# Sequence changes in a minibinder against ribonuclease P protein

The target was the protein component of ribonuclease P from Gammaproteobacteria.

Target sequence: MNHYGFPRQVRLLSAEDYRNVFNDVTCKVSNRHILFLARESNTQQARVGLVVAKKNVRKAVERNRFKRLVRESFRLHQHTIEPLDIVVLSRLGVSDLDNQTIIKQLDNLWQRLNKRAIDNKLKSSSKPHQADHQQKVKNNG

Starting binder sequence: MDKIDEYLEIMKEASKELNPAMLDLIEVIAVRMGDELEILIKLAKEDEEAFLKRAKEVFYKYLKNVEFDGVSSEEIIEYVKKND

Structure prediction before any mutation:
């Protein structure tokens, strides 16, 4: 494997990774069951982290099922997604949906997220900029 | 729910210091909080300082009930408190 793996470099792996998204959300898409919060990634590829509230998904097997489905959907779409750091959050009722429905919702949300990120870039690039995918460079302390 | 979306807007207007993603996470974890949301909304309308204090308490109280893939909730809580 593999162009479609889920290696460490496509994952949010630290508290800092998650907090950095929460502190600089530039793209937000959602539906009734799933919320994506995202920011520009400092890498050349999309990365994903998963957040499951136990109050919304009380059984561990269902939390693990949701996480697995998110990883599967991301893995298959990762080459088309803008280089964003993405936090995927479960909302109430998501565990009532079957696998196919969750996958279809995730597939739609990746597309919506990508369009939002591209649209944001186009609005920013109406001003003079050096590069078409210039990362937002902050003092990374 | 439409009511929760309305509550999020009221809280966003009440204080610019509160991180918008914190409010989104509160929404995700708080759907069944009942009285805590009503108390937050009352404070958001009446007393910004009390609202900020209570919103942070609610956030940290419920963050323990969230699974972050690859990171413990304790690590998230410690990191957020350190850099808050």
């Amino acid at each position: 494997m593999n162009h479609y793996g889920f290696p460490r470099q496509v994952r949010l792996l630290s508290a800092e990774d998650y907090r950095n998204v929460f502190n600089d959300v530039t793209c937000k898409v959602s539906n009734r069951h799933i919320l994506f919060l995202a920011r520009e990634s400092n890498t050349q590829q999309a990365r994903v982290g998963l957040v499951v509230a136990k109050k919304n998904v009380r059984k561990a097997v269902e939390r693990n099922r949701f996480k697995r489905l998110v990883r599967e959907s991301f893995r298959l779409h990762q080459h088309t997604i803008e280089p964003l750091d993405i936090v995927v959050l479960s909302r109430l009722g998501v565990s009532d949906l079957d696998n196919q429905t969750i996958i279809k919702q995730l597939d739609n949300l990746w597309q919506r997220l990508n369009k939002r990120a591209i649209d944001n870039k186009l609005k920013s690039s109406s001003k003079p900029h050096q590069a078409d995918h210039q990362q937002k460079v902050k003092n990374n302390g | 729910m439409d009511k929760i979306d309305e509550y999020l807007e009221i809280m966003k207007e009440a204080s610019k210091e509160l991180n918008p993603a914190m409010l989104d996470l509160i929404e995700v974890i708080a759907v069944r909080m009942g009285d805590e949301l009503e108390i937050l909304i009352k404070l958001a309308k009446e007393d910004e300082e009390a609202f900020l204090k209570r919103a942070k308490e609610v956030f940290y109280k419920y963050l323990k009930n969230v699974e972050f893939d690859g990171v413990s909730s304790e690590e998230i809580i410690e990191y957020v408190k350190k850099n808050d």

All structures and outcomes were computed, not measured, with each change judged by how a structure prediction model scored the interface.

Trial 1. L25F and R32N altered the binder's second helix, where Leu25 lay against target Phe22 and Leu89 and Arg32 grazed target Lys55. Computed binding went up sharply, and this became the working design. In a shifted pose, Phe25 rested on target Arg19 and Phe22, while Asn32 met target Ala53 and hydrogen-bonded to Asn56. Binder Asp24 switched its salt bridge from target Lys28 to Arg19. The broader ring and the removal of a positive charge near Lys55 could both have helped, but their effects were not separated.

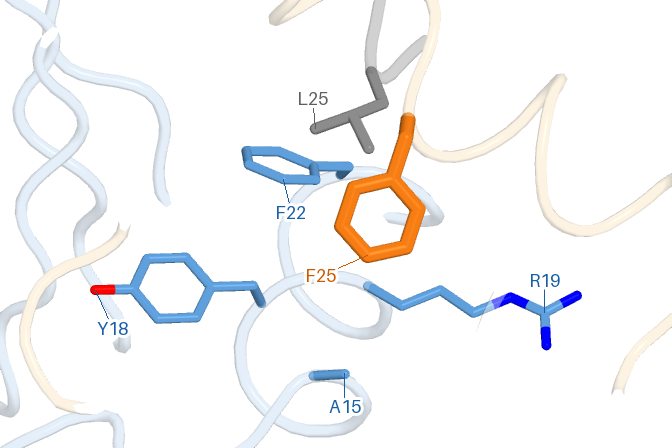
L25F beside target Ala15, Tyr18, Arg19 and Phe22, with the old binder laid onto the new pose (old side chain gray, new one orange, target residues blue). Each close-up shows one of several predicted models, with close polar atoms joined by dashes; the description keeps to bonds found in a majority of the models.

Trial 2. G70M replaced a loop glycine that brushed target Arg11, Leu12 and Leu13. The variant was predicted to bind more weakly and was dropped. Met70 did settle against target Arg8, Arg11 and Leu13, so the contacts do not explain the loss. The loop may need a backbone conformation that glycine adopts more easily.

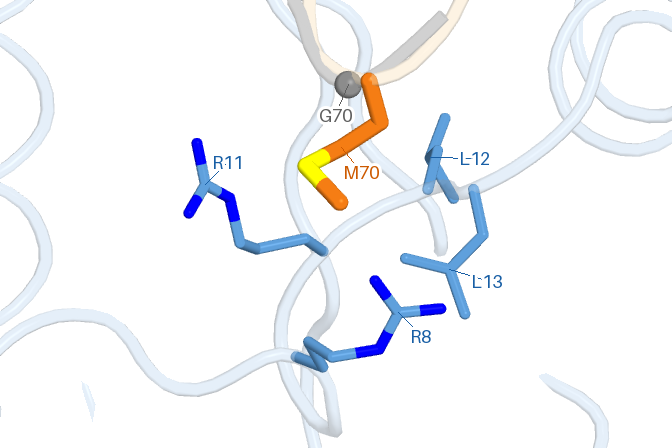
G70M with target Arg8, Arg11, Leu12 and Leu13.

Trial 3. D24E and E27P changed two acids in helix 2. Binder Asp24 had touched target Asn23 and paired with Arg19, while Glu27 formed a salt bridge with target Lys28. The result was a predicted loss. Glu24 kept the aspartate's contacts, but Pro27 gave up its salt bridge and only skimmed target Leu37. Proline, which lacks a backbone NH, may also have strained the helix.

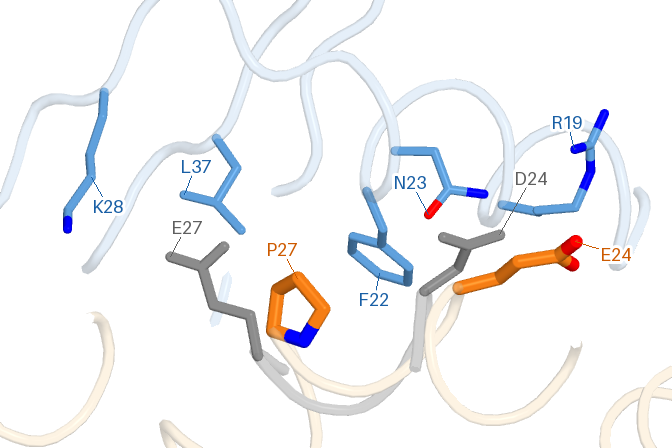
D24E and E27P with target Arg19, Phe22, Asn23, Lys28 and Leu37.

Trial 4. E27K, V31L and V58L came together. Glu27 had paired with target Lys28, Val31 lay on target Leu35, and Val58, in helix 4, had no consistent partner on the target. Computed binding was essentially unchanged, and the working design stood. Lys27 grazed target Leu37, Leu31 grazed target Leu35 and Leu89, and Leu58 stayed clear. The salt bridge from position 27 therefore seemed dispensable, unless another change compensated for it.

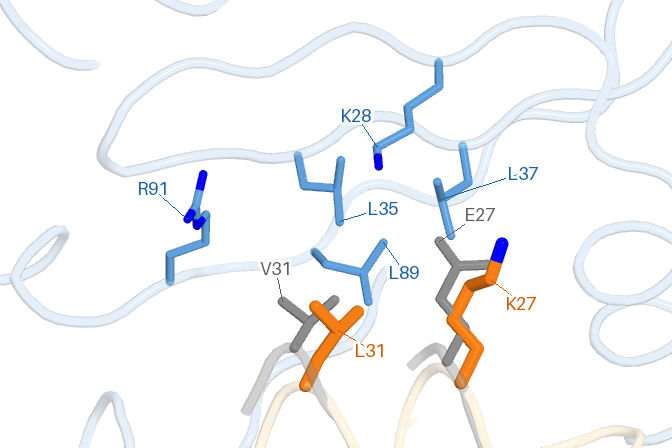
V31L and E27K with target Lys28, Leu35, Leu37, Leu89 and Arg91.

Trial 5. F25L and N65E replaced the ring lying on target Arg19 and Phe22 and a loop asparagine whose backbone bonded to that of target Lys54. Computed binding went down steeply. Glu65 preserved the backbone bond, whereas Leu25 reached only Phe22, and binder Asp24 no longer lay snugly against Arg19. Poorer packing around that arginine was a plausible cause, though the glutamate may have contributed.

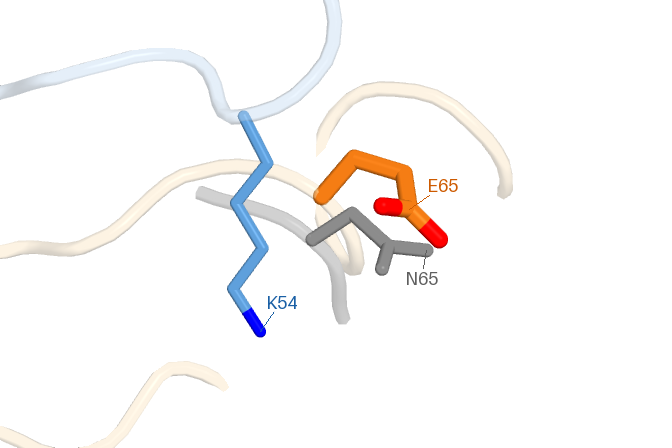
N65E beside target Lys54.

Trial 6. A14Y, F25L and M33L were combined. Ala14 sat in a loop off the interface, Phe25 covered target Arg19 and Phe22, and Met33 made a backbone hydrogen bond to target Lys55. This variant was far inferior by the score. Tyr14 found no partner, Leu25 again kept only Phe22, and Leu33 made just glancing contact with Lys55. As the change shared with trial 5, F25L became the main suspect.

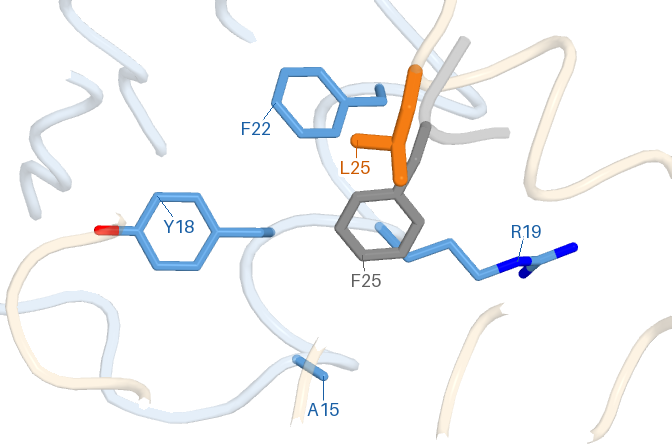
F25L with target Ala15, Tyr18, Arg19 and Phe22.

Trial 7. V31L, M33Y and K64G changed the valine on target Leu35, the loop methionine bonded to target Lys55, and a loop lysine with no lasting target contact. The combination was predicted to bind more tightly and became the working design. Tyr33 lay against Lys55, while Leu31 and Gly64 lightly touched target Leu35 and Lys54, respectively. An aromatic ring suits a lysine's long hydrocarbon stem and charged tip, making Tyr33 a reasonable explanation, although it was not tested alone.

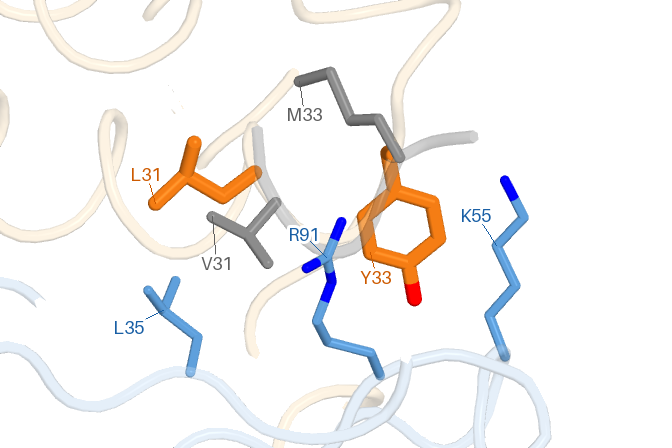
V31L and M33Y with target Leu35, Lys55 and Arg91.

Trial 8. G34W, D69L and Y79H were spread across the binder. Gly34 was off the interface. Asp69 formed a salt bridge with target Arg71 and backbone hydrogen bonds to Tyr18 and Leu50, while Tyr79, in helix 5, covered target Ala15, Glu16 and Arg19 and hydrogen-bonded to the arginine. A large predicted loss followed. Leu69 kept the backbone bonds and reached target Phe6 but lost the salt bridge, His79 retained only Ala15, and Trp34 engaged nothing on the target. Binder Phe68 also came away from target Phe22. Losing polar contacts to the arginines probably outweighed the new hydrophobic contact.

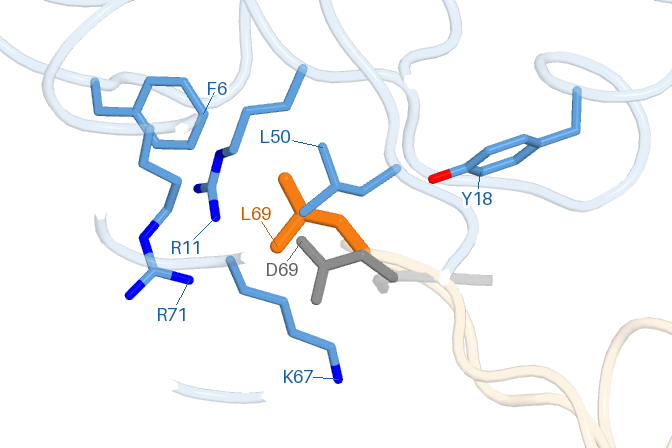
D69L with target Phe6, Arg11, Tyr18, Leu50, Lys67 and Arg71.

Trial 9. E27K alone reversed the charge of a glutamate that by now only brushed target Phe22. It was predicted to be advantageous and joined the working design. Lys27 hydrogen-bonded to the backbone of Phe22, and binder Asp24 gained contact with that residue and a hydrogen bond to target Asn23. Lysine can donate a hydrogen bond to a backbone carbonyl, as a carboxylate cannot, which likely explained the gain. In trial 4, with different companions, Lys27 had not made this bond.

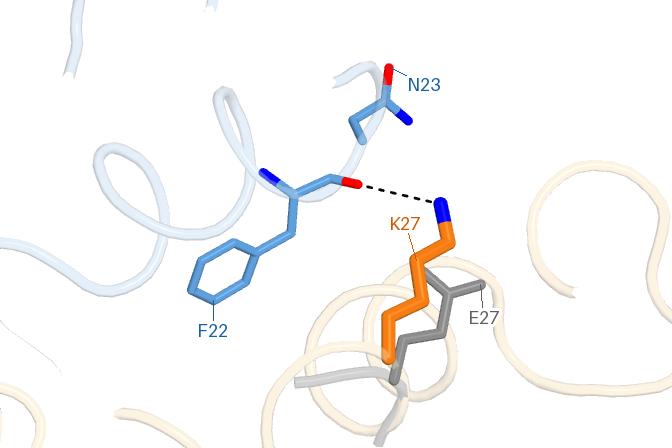
E27K beside target Phe22 and Asn23.

Trial 10. F25L and N65E were applied to the updated working design, in which Phe25 spanned target Ala15, Tyr18, Arg19 and Phe22, and Asn65 still bonded to the backbone of target Lys54. The pair was predicted to be severely damaging. Glu65 kept its backbone bond, but Leu25 lost Ala15 and Tyr18, and binder Asp24 gave up its newly gained contacts. Leucine did reach Arg19 this time, suggesting that coverage of the whole helical patch mattered more than any one contact.

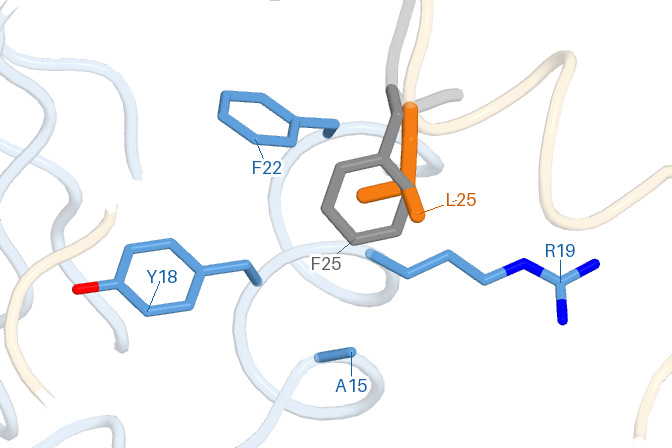
F25L beside target Ala15, Tyr18, Arg19 and Phe22.

Trial 11. D5E, D24I and E67D changed three binder acids. Asp5, in helix 1, paired with target Lys28, and Asp24 lay on target Phe22 while bonding to Arg19 and Asn23. Glu67, in the binder's strand, paired its backbone with target Val52 and formed salt bridges with Arg63 and Lys67. Computed binding went down. Glu5 behaved as before, Ile24 kept the packing without the polar bonds, and the shorter Asp67 lost Arg63 altogether. Either of those last two changes could have been responsible.

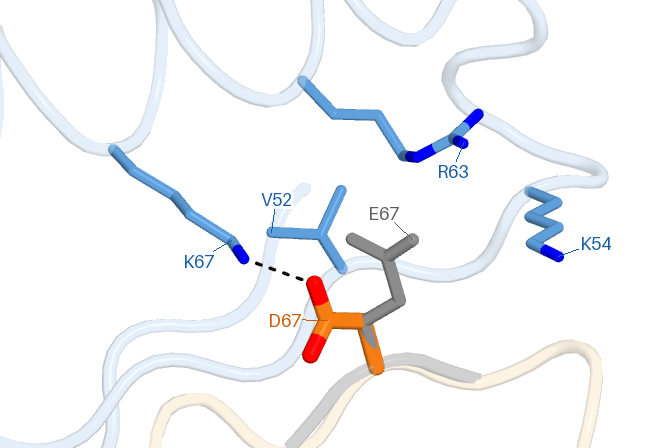
E67D with target Val52, Lys54, Arg63 and Lys67.

Trial 12. K12Y, D24E and V28S altered the first two helices. Binder Lys12 had formed a salt bridge with the target's Asp24, the binder's own Asp24 engaged target Arg19, Phe22 and Asn23, and Val28 sat on target Phe22 and Val51. The variant was far inferior by the score, and the model could not place it reliably, so no new contacts could be read. A small polar serine would plausibly suit the valine's hydrophobic site poorly, but the other changes may have shared the cost.

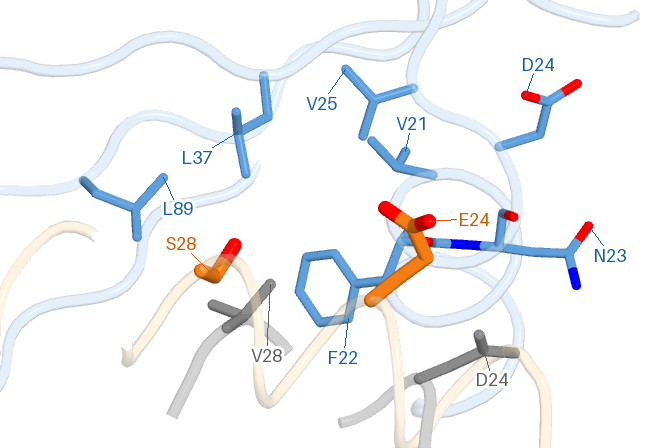
D24E and V28S, with the variant laid onto the earlier design's pose, near target Val21, Phe22, Asn23, Asp24, Val25, Leu37 and Leu89.

Trial 13. K16E, E67D and V71M replaced a lysine off the interface, the glutamate paired with target Arg63 and Lys67, and a loop valine nestled among target Leu13, Ser14, Ala15 and Tyr18. This design was predicted to bind much more weakly. Glu16 stayed clear, Asp67 again fell short of Arg63, and Met71 lost Leu13. As in trial 11, binder Val66 came off target Ala53. The aspartate may have loosened the strand, with methionine adding a poor fit where a compact valine had sat.

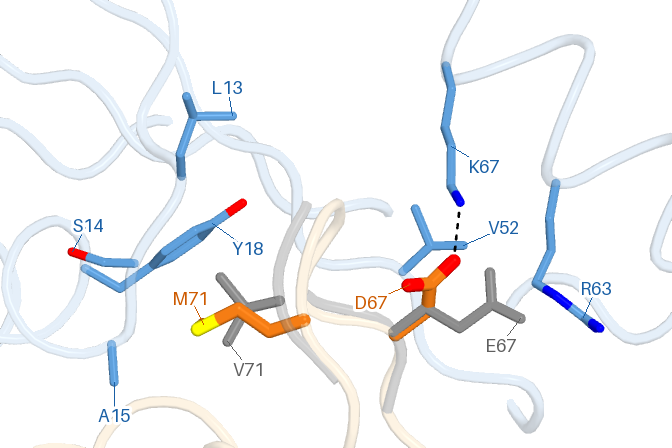
E67D and V71M with target Leu13, Ser14, Ala15, Tyr18, Val52, Arg63 and Lys67.

Trial 14. L31F enlarged a helix 2 residue that lightly touched target Leu35, Leu37 and Leu89. It brought a predicted loss. Phe31 held no stable contact with the target, and binder Asp24 lost its hydrogen bond to target Asn23. Although the nearby surface was hydrophobic, the rigid ring apparently could not settle onto it.

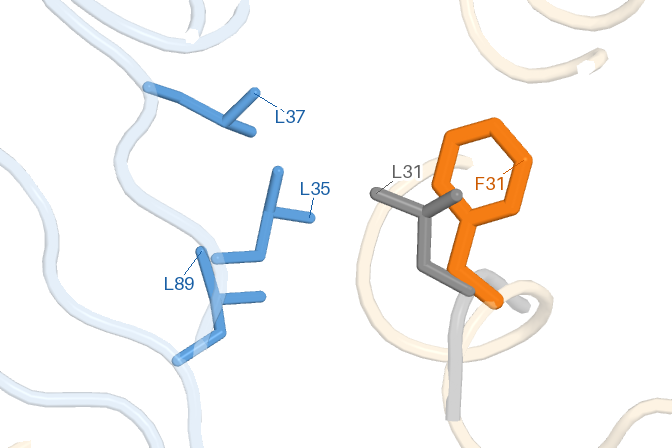
L31F with target Leu35, Leu37 and Leu89.

Trial 15. F25L, N32Q and Y33M were made together. Phe25 had covered the target helix from Ala15 to Phe22, Asn32 touched target Ala53 and bonded to Asn56, and Tyr33 lay on target Lys55. Computed binding fell a long way. The pose moved, leaving Leu25 with only Phe22, Gln32 redirected to Lys55 and Met33 without a partner. Binder Asp24 also lost its salt bridge to target Arg19. Both ends of this stretch seemed to have been disturbed, so the loss could not be assigned to one change.

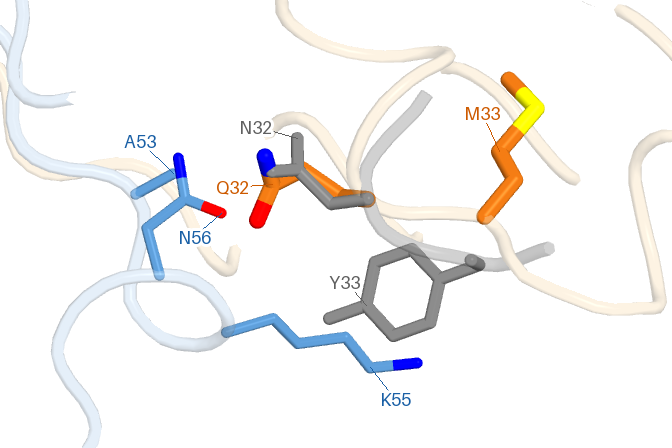
N32Q and Y33M near target Ala53, Lys55 and Asn56, with the old binder laid onto the new pose.

Trial 16. I4K and I76V replaced two isoleucines. Ile4, in helix 1, rested on target Lys28 and Leu35, and Ile76, in helix 5, just reached target Ala15. The variant was inferior by the score. Val76 kept that faint contact, but Lys4 had no stable partner, and binder Asp24 lost its contact with target Phe22 and its bond to Asn23. Lost hydrophobic packing at position 4 was the likelier cause, perhaps compounded by repulsion from Lys28.

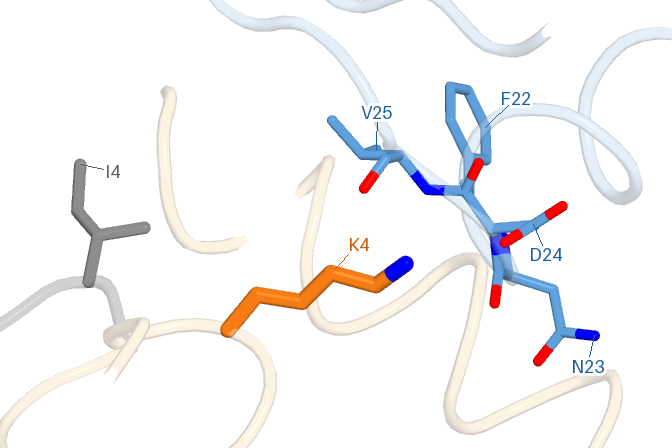
I4K with target Phe22, Asn23, Asp24 and Val25, the old binder laid onto the new pose.

Trial 17. G34E and E67I changed a helix 3 glycine off the interface and the strand glutamate that paired with target Arg63 and Lys67. They were predicted to be tolerated, with no clear gain, and were not carried forward. Glu34 stayed clear, while Ile67 kept the backbone bond to target Val52 and lay against Lys54 and Arg63. Binder Asp69 picked up a salt bridge to target Lys67. Set beside the Asp67 variants, this suggested that packing against Arg63, and perhaps strand propensity, mattered more here than charge.

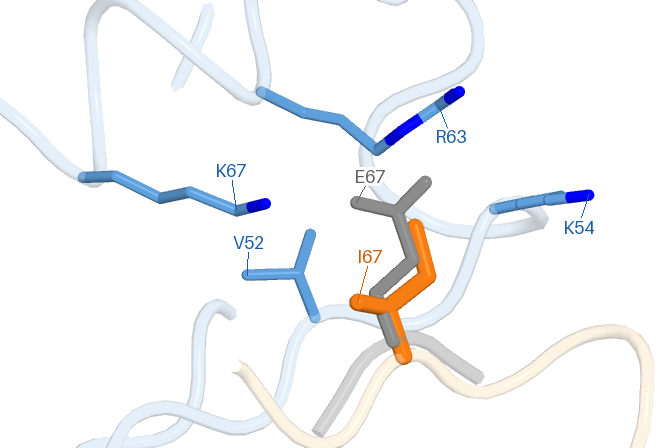
E67I with target Val52, Lys54, Arg63 and Lys67.

Trial 18. I4A, on its own, shortened the side chain lying on target Lys28 and Leu35. The change was predicted to be damaging. Ala4 no longer reached the target consistently, and binder Asp24 lost the same contacts as in trial 16. Since no charge had been introduced, the simplest reading of both trials was that hydrophobic bulk at position 4 helped to seat the binder.

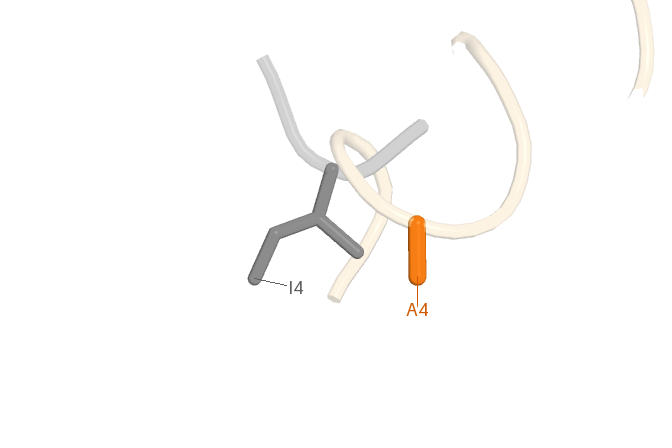
I4A, with the old binder laid onto the new pose and no target residue near enough to draw.

Trial 19. A21V, D24A and F25L changed three helix 2 residues that all touched target Arg19. Binder Asp24 also engaged target Phe22 and Asn23, and Phe25 covered target Ala15, Tyr18 and Phe22. The predicted loss was large. Val21 and Ala24 still touched Arg19, but the aspartate's polar bonds were gone, Leu25 had no stable contact, and binder Phe68 left Phe22. Trimming two adjacent side chains probably removed much of the hold on this target helix.

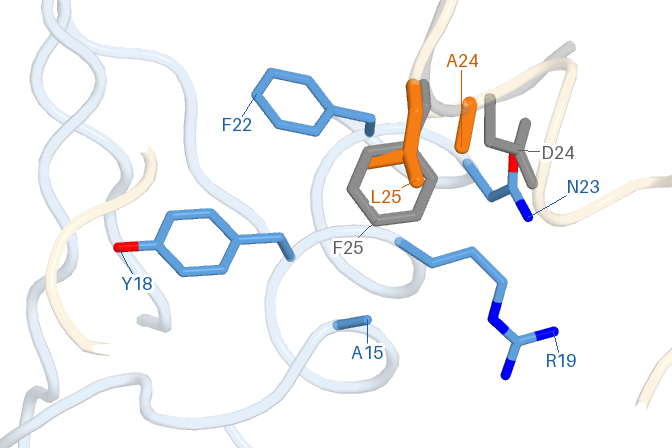
D24A and F25L with target Ala15, Tyr18, Arg19, Phe22 and Asn23.

The best design overall was the working design from trial 9, carrying L25F, E27K, V31L, R32N, M33Y and K64G. It was far superior to the start by the score, and its interface was modelled with confidence.

Final sequence: MDKIDEYLEIMKEASKELNPAMLDFIKVIALNYGDELEILIKLAKEDEEAFLKRAKEVFYKYLGNVEFDGVSSEEIIEYVKKND

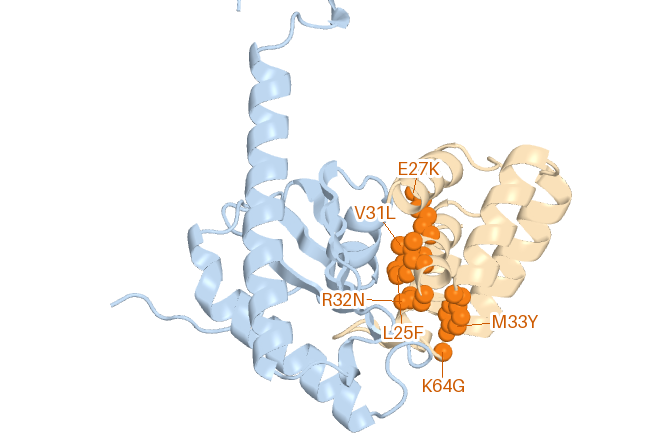
The final complex, with the target pale blue, the binder pale orange and the side chains that differ from the start as orange spheres.

Against the target helix bearing Ala15, Tyr18, Arg19 and Phe22, the predictions favored broad packing edged with polar bonds. Phenylalanine at binder position 25 had the most consistent support: every return to leucine brought a large predicted loss, though always alongside other changes. Around it, the favored binder had Asp24 pairing with target Arg19, Lys27 bonding to the target backbone, hydrophobic Val28 and aromatic Phe68 and Tyr79. A bulky hydrophobic residue at position 4 was also preferred.

Along target residues Leu50 to Asn56, the predictions favored backbone pairing through binder positions 65 to 69, with Asn32 and Tyr33 at one end and an acidic residue at 69, Gly70 and a compact Val71 at the other. Position 67 accepted glutamate or isoleucine, both of which reached target Arg63. Single changes argued against alanine at binder position 4, phenylalanine at 31 and methionine at 70. Combined changes argued, less directly, against proline at 27, serine at 28, aspartate at 67, and removing the polar partners of the target's arginines at 24, 69 and 79.